# Side-chain swaps in a nanobody against a staphylococcal ATP-binding cassette protein

The surface this nanobody covers is largely helical, with nonpolar side chains at its centre and acidic and polar residues around the edge. It belongs to an ATP-binding cassette domain-containing protein from Staphylococcus. All structures and binding effects described here are computed, not measured.

Target sequence: MRLEDFSISINDLCIYNQANFEIKNNENILLTGPNGSGKSLLINLIRQKIKPDQGFIHITPSLKIGYFDQQNNNLTYRETPLNTLLALEGMTRSQAQTILAAFGFDQDKIIEPVAYLSMGEKSKLQFVLLFFSNPNLLILDEPTNYFDITTQDLIMDMIHSFSGQVLIVTHDQYLQSRFTATHWEVSNKQLHNLTLNQYRKTNTVDTLKLLDDYKTIDESGHFETEN

Starting nanobody sequence: QVQLQESGGGLVQAGGSLRLSCAASGSISSRQPMGWYRQAPGKEREFVATISEEGTYIYADSVKGRFTISRDNAKNTVYLQMNSLKPEDTAVYYCAVIRFGPRSSFRLGAYWGQGTQVTVSS

Predicted structure:
């Protein structure tokens, strides 16, 4: 997916001015930046909840987004955890029970309304629901406030095995250290690929030539960005 | 690679008891859930019980109150104590170490044991 030369203002305040962003095939994204810099606005552009004032959004029709948010809006609070998972296409009762046990939901909790869960338990259920909904892009917006370290380790193991792509917005350095991704930063009404920029700064060869060779050689298998 | 060794199956009369055990070896994390599934002839494999690393467990409704799952994390071994056995409990019982990983459907994967036969005569 790619956002090309896009601009957007909110209440006459310019947030992005001819910014560029992309998620290449087979890459995960770490998104950082100051609060209020436009991280949530970028997520809403990616989710197609809003349109840019100028520029283009290039998103394939097959894109299926799972969006994890702080409000747990993906959950129906009068439902049970068990029924929440059983609503997924092809989810069996045995699969749902096994998944819920792994995330610490016991026999009593799986049949009680979601409304009675703690915020941490609601957040675990939201992640499980999104992950098993089979998205090709999973967006985790500041997830560390909801997960203890044991749960974070389980989730990172699942993400490491995930066949789709993951975008994490976090300031948590522990989570960042465990997440292999292309690092993008929101700054000065722009989006900066810090991974690519750091590569350019650390090499003594022509950066433009390396970018050309990088694109060509990625297809030929000479750089670590190839699998 | 994960290898699972089941034991404790056999023939027992209705109302009797059996204790199944399953030792897991190989490249497993102690954080993976373990469980028991069963398959009667001509039927689909069905859930019996699962237990997480932290000891959180769930039973199928058909075995709740009669079966007890437990686990020894130091030995990577899961146990199933089966009491008040009924002829309907006759099946091959499979041990599982549960994986959350990529499959085409991205459902639930498992490493499976070979199975152990449990036969309950009337």
């Amino acid at each position: 997916m790619r956002l090309e030369d896009f601009s957007i203002s909110i209440n006459d305040l310019c947030i992005y001015n001819q910014a560029n962003f992309e998620i290449k095939n087979n890459e995960n994204i770490l998104l950082t930046g100051p609060n209020g810099s436009g991280k949530s606005l970028l997520i809403n552009l990616i989710r197609q909840k809003i349109k840019p004032d100028q520029g283009f959004i290039h998103i394939t029709p097959s894109l299926k987004i799972g969006y994890f948010d702080q409000q747990n809006n993906n959950l129906t609070y009068r439902e049970t955890p068990l029924n929440t998972l059983l609503a997924l296409e092809g989810m069996t009762r045995s699969q749902a029970q096994t998944i819920l046990a792994a995330f610490g939901f016991d026999q009593d909790k799986i049949i009680e309304p979601v409304a009675y869960l703690s915020m941490g338990e609601k957040s675990k259920l939201q992640f499980v629901l999104l992950f098993f909904s089979n998205p090709n892009l999973l967006i985790l917006d500041e997830p560390t406030n909801y997960f203890d370290i044991t749960t974070q380790d389980l989730i990172m193991d699942m993400i490491h095995s995930f066949s789709g792509q993951v975008l994490i917005v976090t300031h948590d350095q522990y989570l960042q250290s465990r997440f292999t991704a292309t690092h993008w930063e929101v700054s000065n009404k722009q989006l900066h690929n810090l991974t690519l920029n750091q590569y350019r700064k650390t090499n003594t060869v022509d950066t433009l030539k390396l970018l050309d060779d990088y694109k060509t050689i990625d297809e030929s298998g000479h750089f670590e960005t190839e699998n | 690679q994960v290898q699972l060794q089941e034991s404790g199956g056999g023939l027992v009369q209705a109302g009797g008891s059996l204790r199944l055990s399953c030792a897991a070896s190989g490249s497993i994390s102690s954080r993976q859930p373990m469980g028991w599934y069963r398959q009667a002839p001509g039927k689909e494999r069905e859930f019996v019980a699962t237990i997480s690393e932290e000891g959180t467990y769930i039973y199928a409704d058909s075995v709740k109150g009669r079966f007890t799952i437990s686990r020894d994390n130091a030995k990577n071994t899961v146990y199933l104590q089966m009491n008040s056995l009924k002829p309907e409990d006759t099946a091959v019982y499979y041990c599982a170490v549960i994986r959350f990983g990529p499959r085409s459907s991205f459902r639930l994967g498992a490493y499976w044991g070979q199975g152990t036969q449990v036969t309950v005569s009337s």

Numbering is sequential along each chain and follows no antibody scheme. At the start, the binder's CDR3 lays F100 and L108 against nonpolar residues around the target's I99. CDR2 reaches the target's Q97 and Q107, and R31 in CDR1 forms a salt bridge with the target's D153. Each mutant is built on the running best and compared with it.

## I58R and S105F

Together, I58R and S105F produce much weaker predicted binding. Before the swaps, I58 in CDR2 nestles among the target's Q97, A101, D106, Q107 and I110, while S105 in CDR3 only grazes the target's N134. The mutant cannot be placed reliably on the target, so its contacts are unknown. A long, charged arginine may fit poorly where a compact isoleucine sits, but the new phenylalanine could also be responsible. The starting design remains the running best.

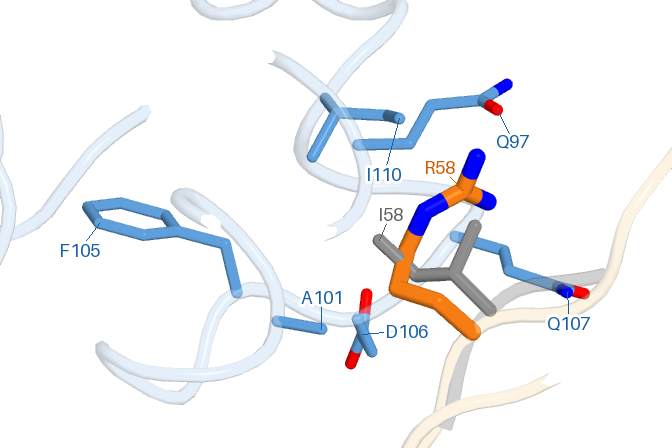
I58R beside the target's Q97, A101, D106, Q107 and I110, with the old side chain gray, the new one orange and target residues blue. Here and below, any dashes link polar atoms that lie close in one sampled model; the text counts only contacts that most of the models share.

## R31L

R31L makes no appreciable difference to predicted complex formation. The CDR1 arginine lies against the target's D153 and pairs with its charge, whereas leucine, in a shifted pose, rests on the target's T150. The salt bridge thus seems dispensable, perhaps because water competes for both charges. The swap is not kept.

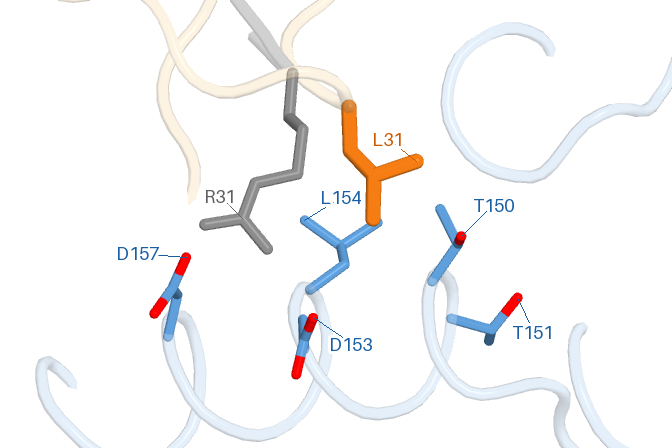
R31L with the target's T150, T151, D153, L154 and D157.

## P102F

When P102F is modeled, the complex is stabilized. Proline at this CDR3 position touches the target's S161, while phenylalanine reaches the target's Y214. The binder's I98 and A110 also gain contact with the target's F223, and its E54 with the target's T150. Added nonpolar contact may explain the gain, as may releasing the loop from proline's backbone constraint. This mutant becomes the running best.

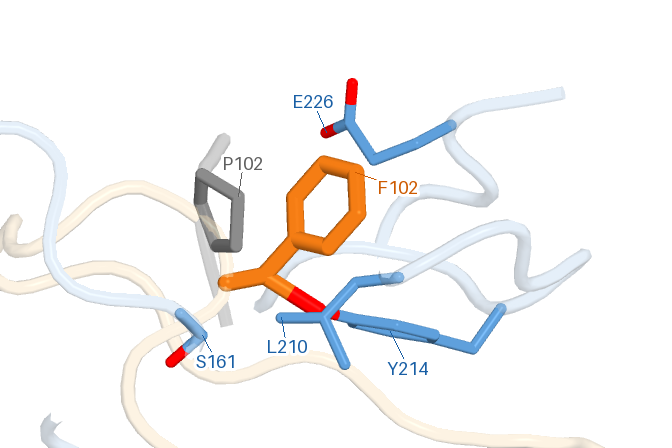
P102F near the target's S161, L210, Y214 and E226, with the old binder laid onto the new pose.

## Y111H

The Y111H mutant has a predicted affinity similar to that of the running best. Both rings at this CDR3 position lie against the target's D213 and Y214, but only tyrosine hydrogen-bonds to the target's D212. That bond appears to add little, and tyrosine stays.

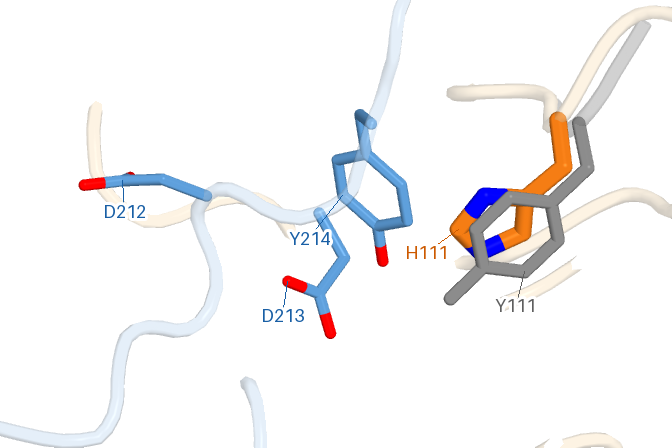
Y111H with the target's D212, D213 and Y214.

## F100L

Versus the running best, the F100L mutant is predicted to be the stronger binder. The CDR3 phenylalanine contacts the target's I99, A102, F132, L154 and M158, of which leucine retains I99, L154 and M158. Elsewhere, the binder's P33 settles against the target's T98, and its F102 leaves the target's Y214.

The smaller residue therefore fares better while touching less. One inference is that this nonpolar patch accommodates a flexible, branched side chain more easily than a rigid ring. F100L joins P102F in the running best.

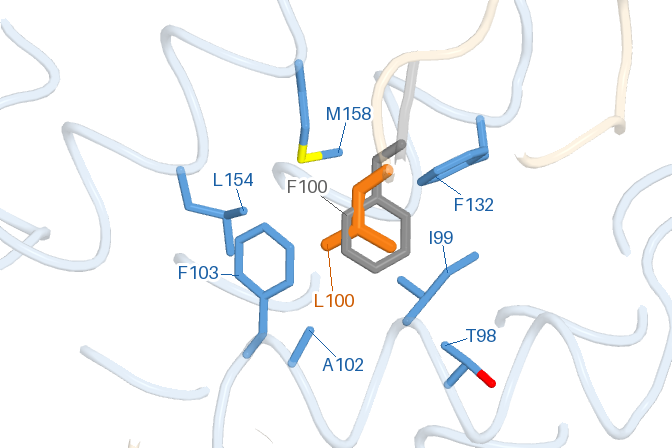
F100L among the target's T98, I99, A102, F103, F132, L154 and M158.

## S27D and L108I

Introduced into the running best, S27D and L108I produce a loss in predicted binding. Position 27 in CDR1 has no stable contact with the target before or after. In CDR3, isoleucine keeps the leucine's contacts with the target's Q95, I99 and F132 and adds F223, while the binder's F106 loses touch with the target's E89. These contacts do not clearly explain the loss, and the swaps' effects cannot be separated. Both are dropped.

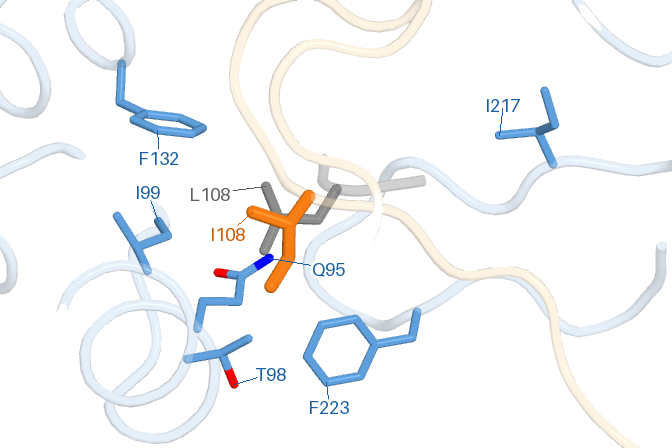
L108I with the target's Q95, T98, I99, F132, I217 and F223.

## P33H and G101F

What P33H and G101F produce is far weaker predicted binding. In CDR1, proline rests on the target's T98, whereas histidine lies against the target's A101 and A102 and hydrogen-bonds to the A101 backbone. In CDR3, glycine skims the target's M158 and S161, and phenylalanine only skims S161.

The pose moves, and the binder's F47, T50 and Y57 gain contacts. Its S52 parts from the target's A102, and its R31 from both D153 and the like-charged R178 of the target. The extra bulk, or the loss of proline's rigidity or glycine's flexibility, may disturb the fit, though neither swap is tested alone. The pair is discarded.

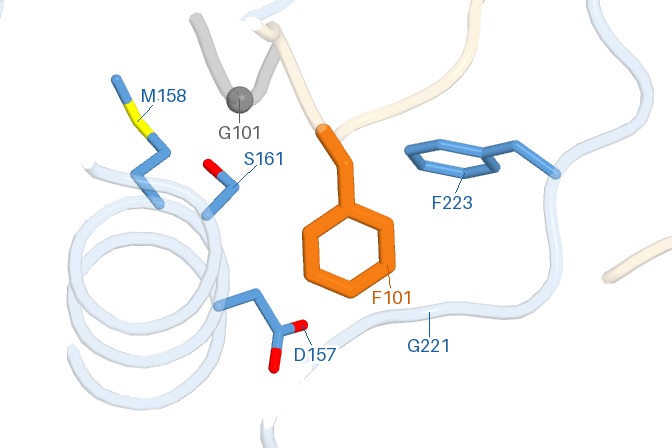
G101F with the target's D157, M158, S161, G221 and F223.

## E53G and Y57T

For E53G with Y57T, the predicted consequence is a gain in complex formation. Both positions lie in CDR2, at the fringe of the interface. Glutamate brushes the target's T150, and glycine makes no lasting contact. Tyrosine and threonine alike only brush the target's D106 and Q107.

As the pose adjusts, the binder's T56 loses the target's F105 and its L100 loses the target's L154, so contacts do not account for the gain. Removing a negative charge near an acidic surface could help, as could trimming a bulky ring, but neither swap can be credited alone. Both enter the running best.

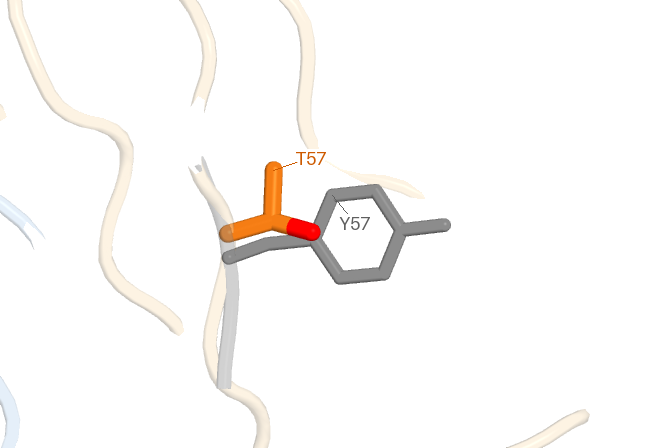
Y57T, with no target residue close enough to be drawn.

## R103S

When R103S is modeled, the complex is about as stable as before. The CDR3 arginine lies against the target's F132 and hydrogen-bonds to the backbone of the target's E89 and F132. In a shifted pose, serine instead touches the target's F131 and F162, and the binder's L108 picks up the target's T98. The new contacts may offset the lost bonds. Arginine is retained.

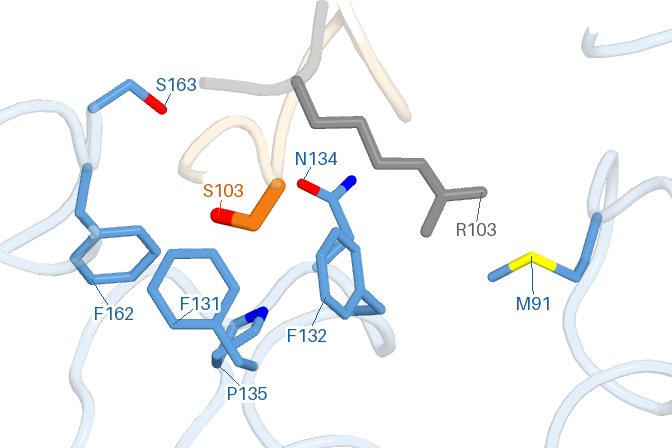
R103S with the target's M91, F131, F132, N134, P135, F162 and S163.

## L108K

The L108K mutant roughly matches the running best in predicted affinity. Leucine in CDR3 sits against the target's Q95, I99 and F132, but lysine has no persistent contact. The binder resettles, with F47 meeting the target's Q97, L100 regaining the target's L154, and F106 moving from the target's E89 and G90 to Q95. Its R99 loses a hydrogen bond to the target's S161. This rearrangement may compensate for the missing leucine, and the swap is not adopted.

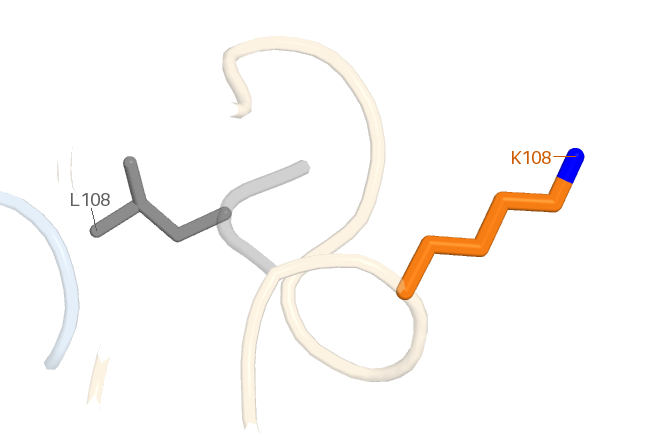
L108K, with the old binder laid onto the new pose and no target residue close enough to be drawn.

## F106W

Versus the running best, the F106W mutant is predicted to be an equally good binder. Phenylalanine in CDR3 covers the target's loop residues E89 and G90, while the larger tryptophan finds no firm contact. In the altered pose, the binder's R99, L100 and G101 engage the target's Y214, L154 and S161, respectively, and its R103 loses the bond to the target's F132 backbone. These exchanges seem to balance, and phenylalanine stays.

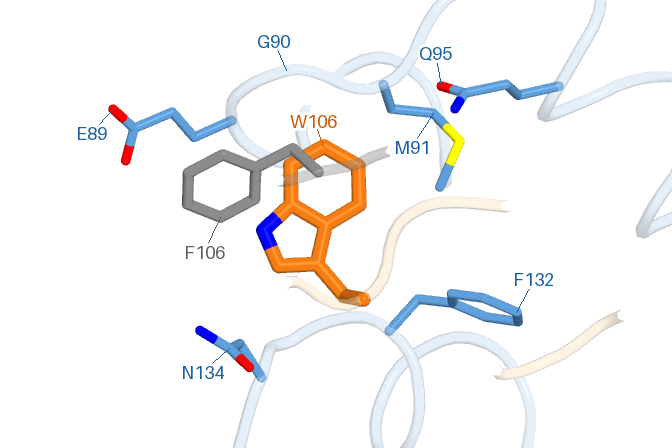
F106W with the target's E89, G90, M91, Q95, F132 and N134.

## R103S and R107G

Introduced together, R103S and R107G produce no net change in predicted binding. Serine again gives up the arginine's backbone bonds, this time hydrogen-bonding to the target's N134. R107, also in CDR3, only grazes the target's Q95, E224 and T225, and glycine makes no regular contact. The pose shifts, and the binder's R99 loses its bond to the target's S161. Neither replaced arginine appears essential, but the running best keeps both.

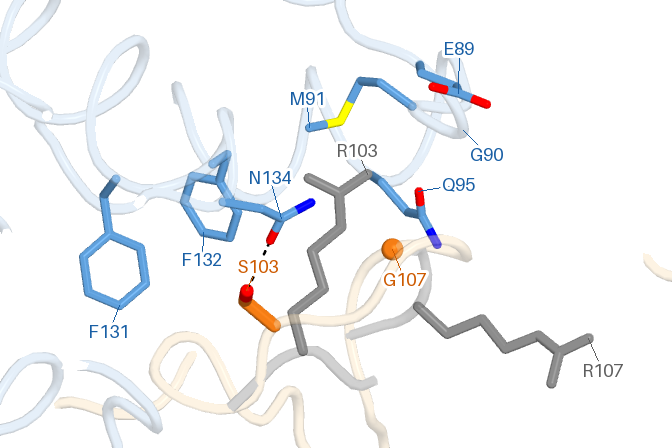
R103S and R107G with the target's E89, G90, M91, Q95, F131, F132 and N134.

## R107W

R107W leaves predicted binding essentially unaltered. Of the arginine's faint contacts, tryptophan keeps only the target's Q95. The pose moves, and the binder's R103 loses its bond to the target's F132 backbone. With glycine also tolerated, position 107 seems too peripheral for size or charge to matter much. The swap is set aside.

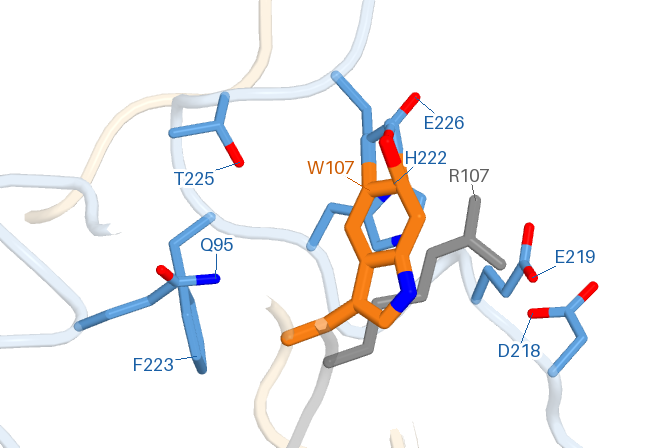
R107W with the target's Q95, D218, E219, H222, F223, T225 and E226.

## T57V

T57V has little consequence for predicted complex formation. Valine replaces the hydroxyl of this CDR2 threonine with a methyl group, and although the pose shifts, both residues merely skim the target's D106 and Q107. Polarity appears unimportant here, and threonine remains.

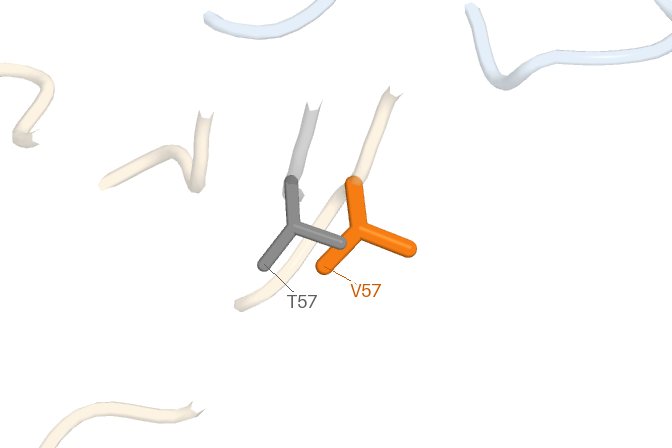
T57V, with no target residue near enough to be shown.

## F102W and A110M

When F102W and A110M are modeled, the stability of the complex is largely unaffected. Both lie in CDR3. By now F102 only brushes the target's S161, whereas tryptophan reaches the target's F223. Neither residue at position 110 holds a contact.

In the shifted pose, the binder's L100 and L108 gain the target's L154 and T98, but its R99 and R103 each lose a hydrogen bond and its F106 leaves the target's E89. Gains and losses may cancel, and neither swap is kept.

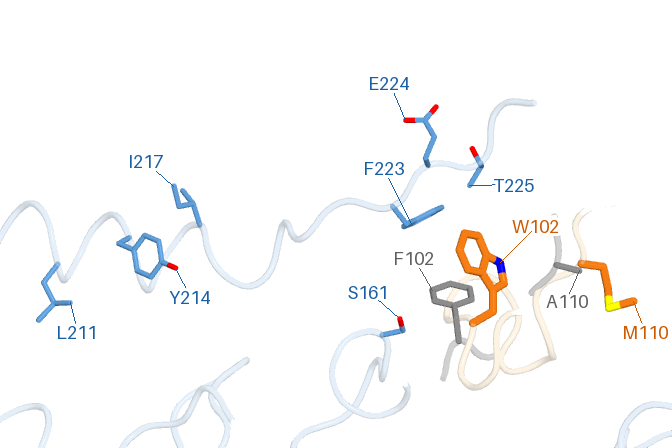
F102W and A110M with the target's S161, L211, Y214, I217, F223, E224 and T225.

## Y59T

The predicted affinity of the Y59T mutant is close to that of the running best. This CDR2 position hydrogen-bonds to the target's Q107 through its own backbone, which threonine does equally well, a likely reason for the tolerance. Elsewhere, the binder's F47, L100 and L108 gain contacts, while its K64, R103 and F106 lose some. Tyrosine is retained.

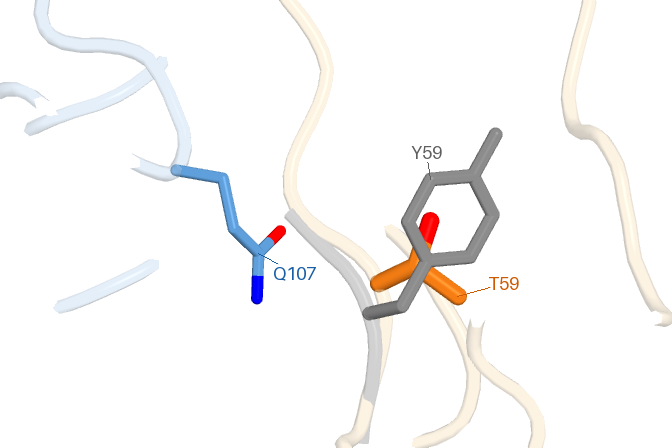
Y59T with the target's Q107.

## R31I

Versus the running best, the R31I mutant is expected to bind about equally well. The CDR1 arginine now lies against the target's D153 and L154 and forms a salt bridge with D157, but is also near the target's positive R178. Isoleucine touches D153 and D157, and the shifted pose brings the binder's F47 and L100 against the target's Q97 and L154. Losing an attraction along with a repulsion may leave little net effect. As with leucine earlier, the swap is not carried forward.

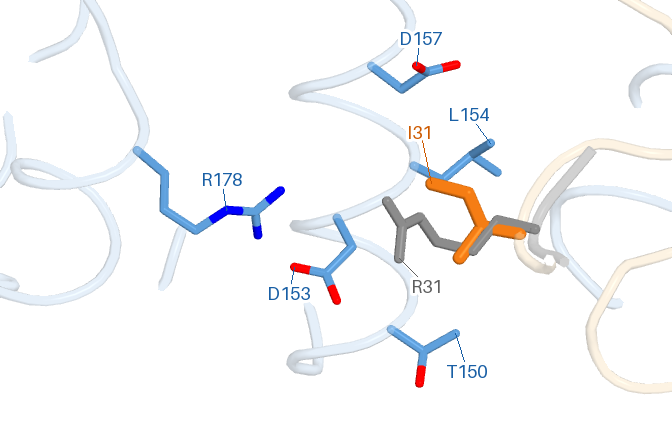
R31I with the target's T150, D153, L154, D157 and R178.

## The final design

The best design overall carries E53G, Y57T, F100L and P102F. It is predicted to bind far better than the starting nanobody, and its interface is modeled with confidence.

Final nanobody sequence: QVQLQESGGGLVQAGGSLRLSCAASGSISSRQPMGWYRQAPGKEREFVATISGEGTTIYADSVKGRFTISRDNAKNTVYLQMNSLKPEDTAVYYCAVIRLGFRSSFRLGAYWGQGTQVTVSS

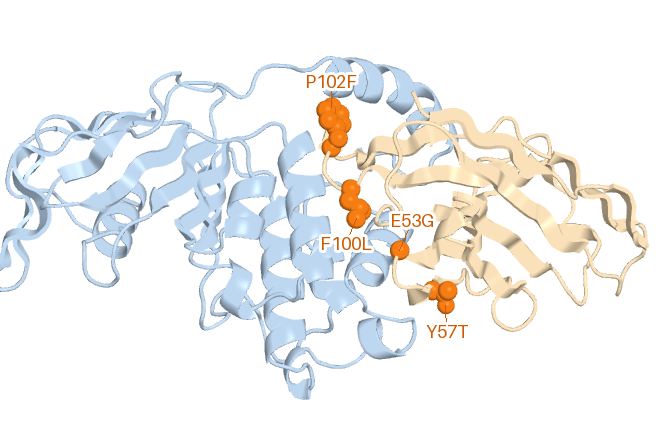
The whole final complex, with the target pale blue, the binder pale orange and the side chains that differ from the start as orange spheres.

## What the predictions favor on this target

The modeled interface centres on the target's helix from S94 to A102 and the residues beside it. In CDR3, the predictions favor leucine over phenylalanine at position 100, against the target's I99 and M158. They favor phenylalanine over proline at 102, although its contact with the target's Y214 does not persist. The binder's L108 covers the target's Q95, I99 and F132, yet lysine is tolerated there.

In CDR2, I58 spans the target's Q97, A101, D106, Q107 and I110, and a compact hydrophobic residue is the cautious choice. Position 59 supplies a backbone bond with either side chain tried. Glycine at 53 and threonine at 57 are favored as a pair. Binder positions 31, 103, 106, 107 and 111 accept the alternatives tried without predicted benefit, even where a salt bridge or hydrogen bond disappears.

The combinations to avoid are I58R with S105F, P33H with G101F and, less severely, S27D with L108I, though no single swap in them is shown to be at fault. Overall, the predictions favor well-fitted nonpolar side chains at the centre of this surface and give no general reward for extra bulk or more contacts.